# Antibody substitutions against bacterial Hfq

The target is the bacterial RNA-binding protein Hfq: MAAVNIQDNVLQYLKSEREIIKIFLMKGFQIQGTVIDFDTFVILLESEGKKQLIYKHAISTIQLPDNFNLTA

The starting antibody Fv, numbered sequentially along each chain, is: VH: QVQLQQPGAELVKPGTSMKLSCKASGYTFTDYLMHWVKQRPGQGLEWIGMIDTEDDKIKYNENFKSKATLTVDKSSSTAYMQFSSLTSEDSAVYYCVRGYLSDSSRSLGFMYWGQGTTLTVSS VL: DIVLTQSPASLAVSLGQRATISCRASESVDDKYGSNMHWYQQKPGQPPKLLIFRVLFLKSGIPVRFSGSGSRTDFTLTINPVEADDVATYYCHQDYKSPATFGSGTKLEIK

All structures and binding effects here come from computation rather than measurement.

## Light Y33Q

Is light Y33Q predicted to be favourable or unfavourable for binding?

Neither, so the starting design remains the reference. In CDR-L1, glutamine keeps tyrosine's contacts with target N5, D8 and N9 and adds a hydrogen bond to N5. Heavy R106 stops packing against target D8, which may offset the gain.

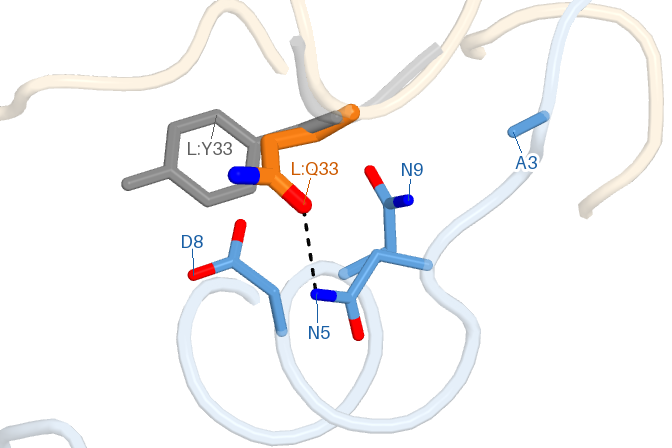
Light Y33Q is shown near target N5, D8 and N9, with the old side chain gray, the new one orange and target residues blue. In every panel, a dashed line is a polar contact in that particular model; the discussion ignores those that don't recur across predictions.

## Heavy S104I/R106I

What does heavy S104I/R106I do to predicted target engagement?

It probably strengthens engagement, and this design becomes the reference. In CDR-H3, heavy I104 trades serine's hydrogen bond to target Q12 for packing against Q12, K15 and S16. Heavy I106 gives up arginine's salt bridge to target D8 and lies against N9 and Q12, while heavy S105 gains a hydrogen bond to Q12. Nonpolar side chains seem to suit this polar helix, perhaps by covering the carbon portions of its residues, though neither substitution is tested alone.

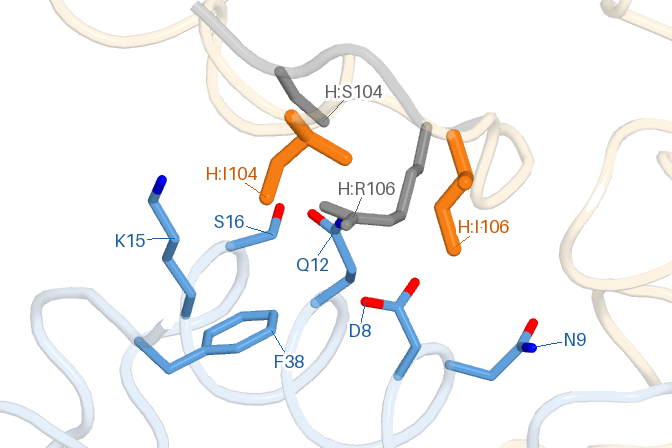
Heavy S104I/R106I is shown beside target D8, N9, Q12, K15 and S16.

## Heavy R98Y/L101M with light L56F

Is it true that heavy R98Y/L101M with light L56F would impair recognition?

Yes, predicted recognition suffers badly, and no reliable bound structure emerges. In the reference, heavy R98 forms a salt bridge with target E17, heavy L101 rests on K15 and S16, and light L56 meets V4, L70 and T71. Losing the charge pair or crowding a leucine site could be responsible.

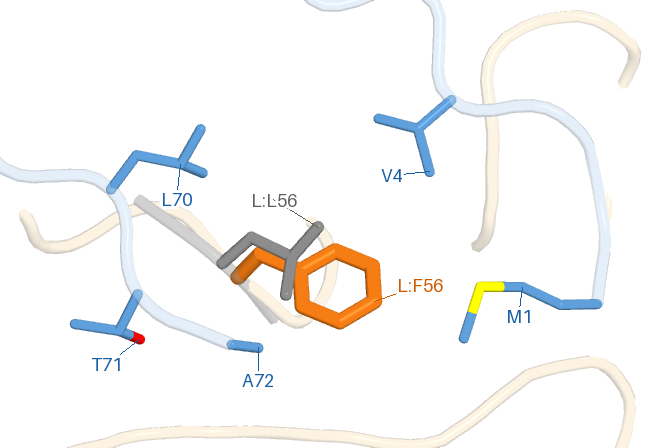
Light L56F is shown near target V4, L70 and T71.

## Light Y33Q on the heavy S104I/R106I background

Where does light Y33Q now stand in predicted binding?

Ahead of the reference, which it replaces. Glutamine's amide again adds a hydrogen bond to target N5, this time with no contact lost elsewhere. The earlier trade-off may be gone because heavy R106 has already been replaced.

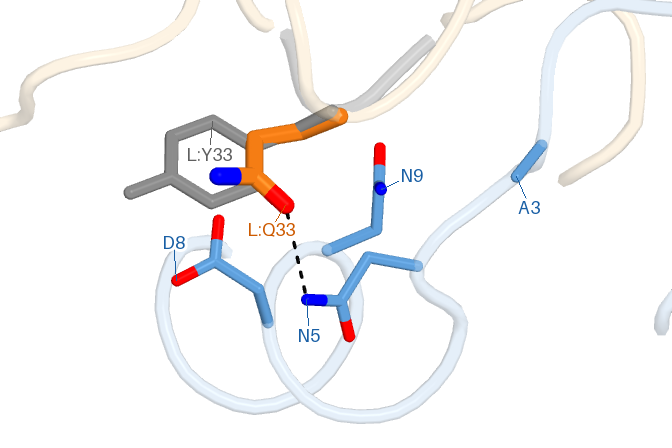
Light Y33Q is shown beside target N5, D8 and N9.

## Heavy K57T/L108I with light V55A

Is heavy K57T/L108I with light V55A expected to help or hurt binding?

It is predicted to hurt greatly and is dropped. Heavy position 57 has no lasting target contact, heavy 108 still packs against target Y13, and light 55 still only grazes T71. Some contacts shift, and heavy S105 loses its hydrogen bond to target Q12, but this hardly explains so large a fall.

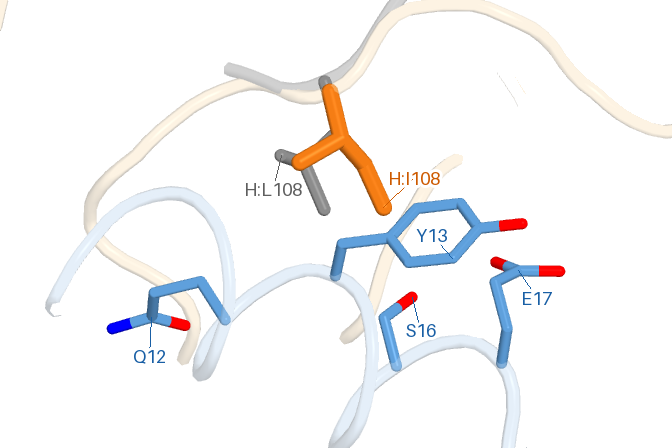
Heavy L108I is shown near target Q12, Y13, S16 and E17.

## Heavy I106F/L108M with light R54Y

How would heavy I106F/L108M with light R54Y affect engagement?

Predicted engagement is much weaker, with no dependable placement on the target, so the reference stays. Heavy I106 covers target N9 and Q12, heavy L108 meets Y13, and light R54 hydrogen-bonds to N9. Two new aromatic rings near N9 may crowd the helix.

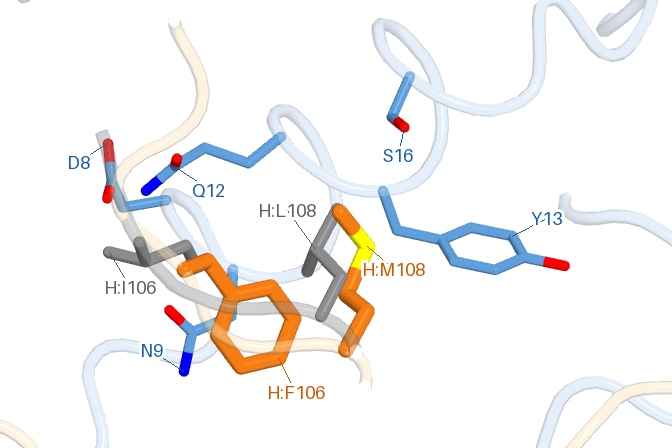
Heavy I106F/L108M is shown near target N9, Q12 and Y13.

## Heavy Y100R/L108I with light V55A

Would heavy Y100R/L108I with light V55A impair recognition?

No, predicted recognition improves, and all three substitutions are carried forward. Heavy I108 extends leucine's packing from target Y13 to E17, while light A55 loses valine's faint touch on T71. Elsewhere, heavy D103 gains a backbone hydrogen bond to target K15, and light S60 bonds to E19.

Heavy R100, like the tyrosine, only brushes target S16 and E17, though its positive charge may complement E17. The other two substitutions also appeared in the previous heavy K57T design, so their value seems to depend on their company.

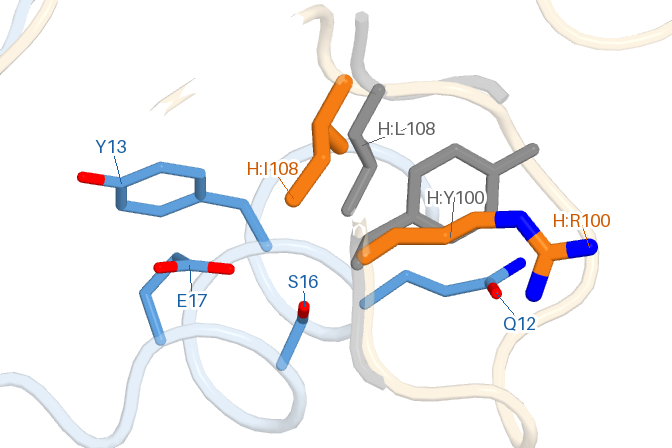
Heavy Y100R/L108I is shown beside target Y13, S16 and E17.

## Light F53L

How does light F53L compare with the reference in predicted binding?

It is level and is not kept. This framework phenylalanine packs against target Y13 and F68, whereas leucine reaches only Y13. A smaller hydrophobic side chain appears sufficient.

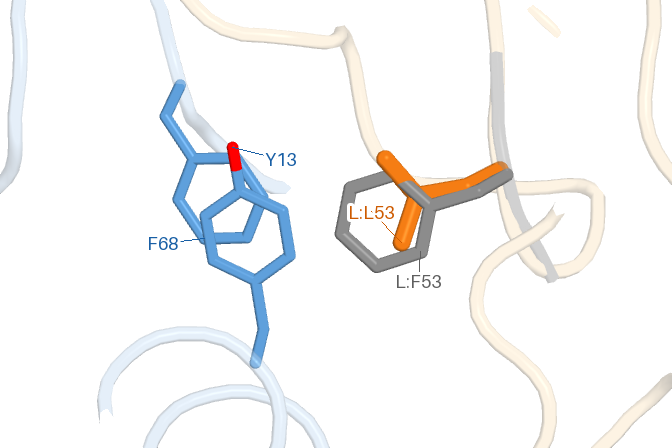
Light F53L is shown with target Y13 and F68.

## Heavy T53P

Is heavy T53P favourable for predicted binding?

It looks neutral, leaving the reference unchanged. Neither threonine nor proline makes sustained target contact from this CDR-H2 position.

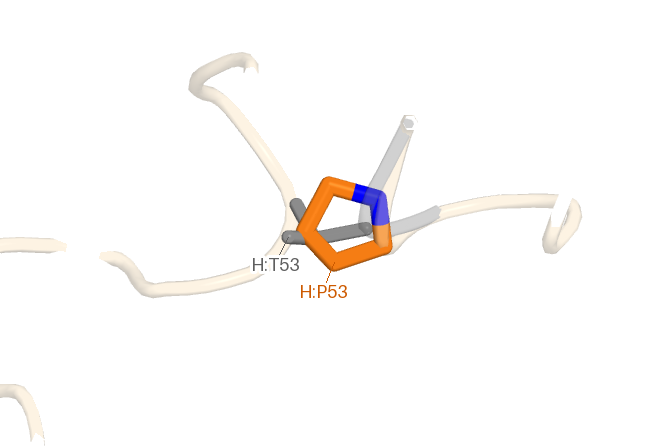
Heavy T53P is shown with no target residue close enough to draw.

## Heavy K57T with light M37L/F53L

What follows for engagement from heavy K57T with light M37L/F53L?

Probably no change, and the reference stands. Heavy 57 and light 37 make no stable target contact before or after. Light L53 again holds target Y13 but lets go of F68.

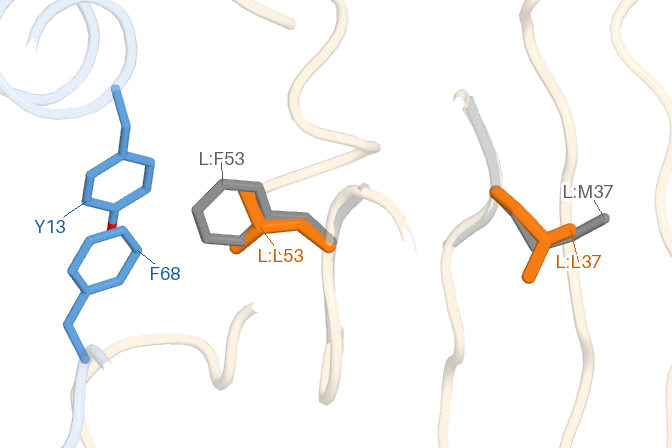
Light M37L/F53L is shown with target Y13 and F68.

## Heavy Y32R/I104L with light F57M

Is it true that heavy Y32R/I104L with light F57M would weaken recognition?

Yes, the predicted loss is large, and the design is discarded. Heavy R32 trades packing on target S16 for an extra hydrogen bond to it and a salt bridge to E17, while heavy L104 no longer reaches K15. In CDR-L2, light F57 sits among target V4, N9, F68 and L70, but methionine retains only F68. The new polar contacts apparently cannot repay the lost packing, although no single substitution can be blamed.

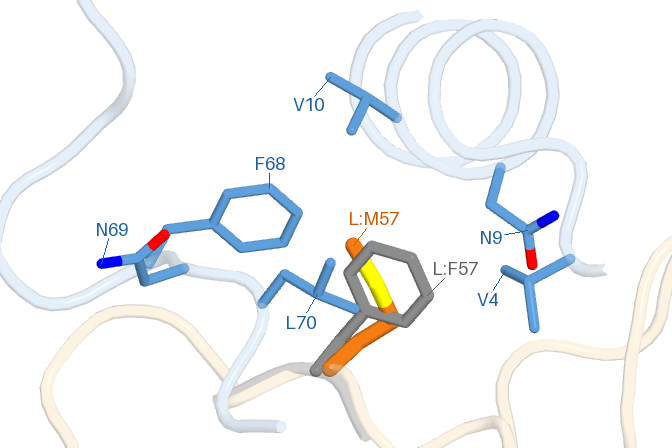
Light F57M is shown among target V4, N9, F68 and L70.

## Heavy D103N with light Q33Y/A100S

Where does heavy D103N with light Q33Y/A100S stand in predicted binding?

Behind the reference, which is retained. Heavy N103 keeps the backbone hydrogen bond to target K15, and light 100 has no regular target contact either way. Light Y33 packs against target D8 but loses both of glutamine's hydrogen bonds to N5. That fits the earlier gain from glutamine, though removing a negative charge near K15 may also matter.

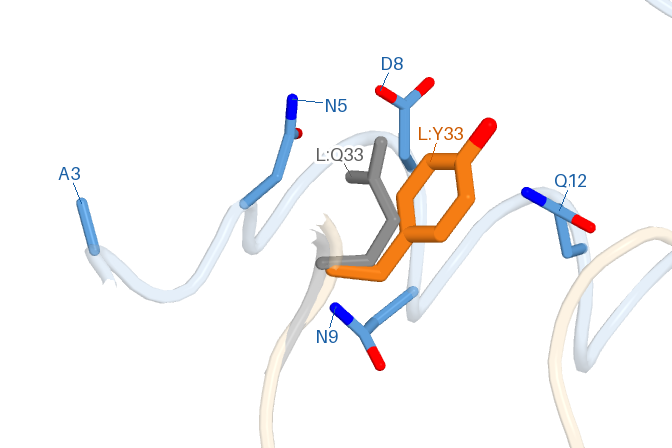
Light Q33Y is shown near target N5, D8 and N9.

## Light M37L

Is light M37L alone expected to favour binding?

It looks neutral and is not adopted. This CDR-L1 position makes no persistent target contact with either hydrophobic side chain.

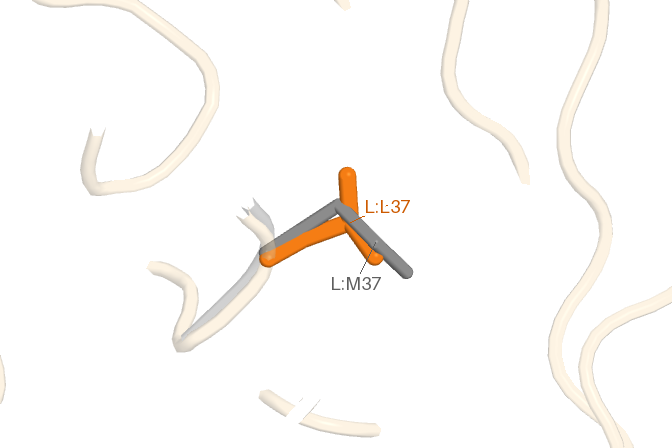
Light M37L is shown with no target residue near enough to draw.

## Heavy I106F

What is the predicted consequence of heavy I106F alone?

Much weaker engagement, so isoleucine stays. Phenylalanine still packs against target N9 and Q12, but heavy L101 and D103 lose their backbone hydrogen bonds to target S16 and K15, and heavy Y32 stops packing on S16. Heavy Y112 gains contact with target E17. The rigid ring may displace CDR-H3, which could also help explain the earlier design containing it.

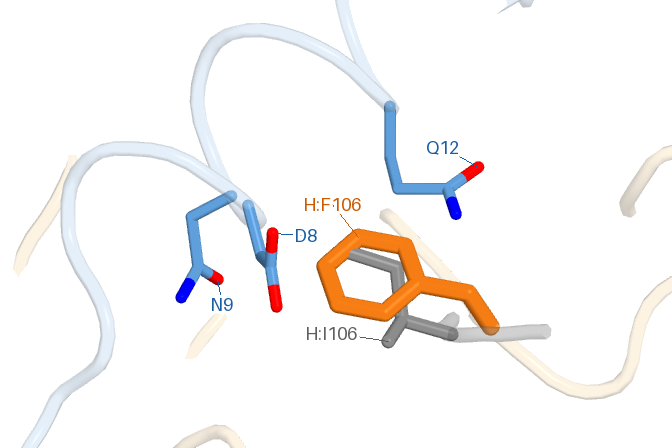
Heavy I106F is shown beside target D8, N9 and Q12.

## Light M37L/F53L

Would light M37L/F53L impair recognition?

No, predicted recognition holds steady, and the reference is unchanged. Light L37 stays out of contact, while light L53 here touches both target Y13 and F68, as phenylalanine does.

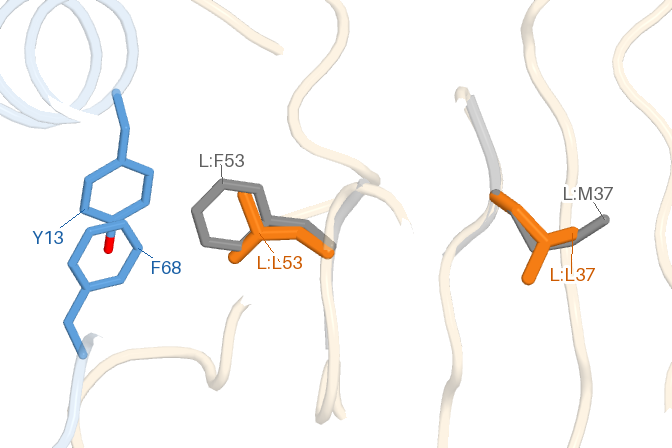
Light M37L/F53L is shown near target Y13 and F68.

## Heavy K57T

How does heavy K57T alone compare in predicted binding?

It is level with the reference and is not kept. Neither side chain settles against the target. Its neutrality here hints that heavy Y100R helps distinguish the two designs sharing heavy L108I and light V55A, though the backgrounds differ.

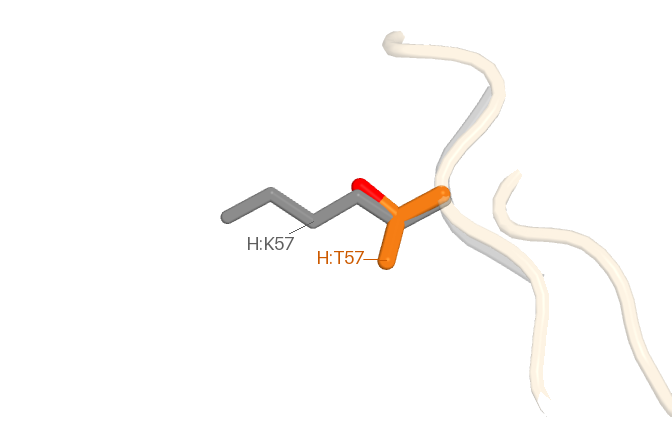
Heavy K57T is shown with no target residue within drawing range.

## What the predictions favour against Hfq

The best design carries heavy Y100R/S104I/R106I/L108I and light Y33Q/V55A. Its predicted binding is far better than the starting design's, and its modelled interface is moderately confident.

Its sequence is: VH: QVQLQQPGAELVKPGTSMKLSCKASGYTFTDYLMHWVKQRPGQGLEWIGMIDTEDDKIKYNENFKSKATLTVDKSSSTAYMQFSSLTSEDSAVYYCVRGRLSDISISIGFMYWGQGTTLTVSS VL: DIVLTQSPASLAVSLGQRATISCRASESVDDKQGSNMHWYQQKPGQPPKLLIFRALFLKSGIPVRFSGSGSRTDFTLTINPVEADDVATYYCHQDYKSPATFGSGTKLEIK

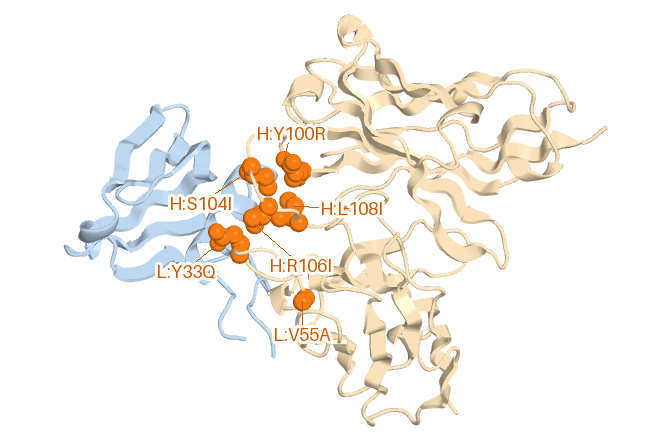
The final complex is shown with the target pale blue, the binder pale orange and the substituted side chains as orange spheres.

Along the target helix from N9 to E17, the predictions favour aliphatic CDR-H3 side chains: isoleucine at heavy 104, 106 and 108, alongside heavy L101 and M111. Polar partners surround this packing, with heavy R98 at target E17, light R54 at N9 and light Q33 at N5. Heavy R100 belongs to the favoured combination despite little direct contact.

Toward the target's C-terminus, the modelled interface relies on hydrophobic light L56, F57 and L58, with backbone hydrogen bonds to target N69 and T71. Light 53 accepts phenylalanine or leucine, and the substitutions tried at heavy 53, heavy 57 and light 37 offer no predicted gain.

The clearest thing to avoid is phenylalanine at heavy 106. Combinations that replace heavy R98, light R54 or light F57 also fare poorly in prediction, though the individual contributions remain unresolved.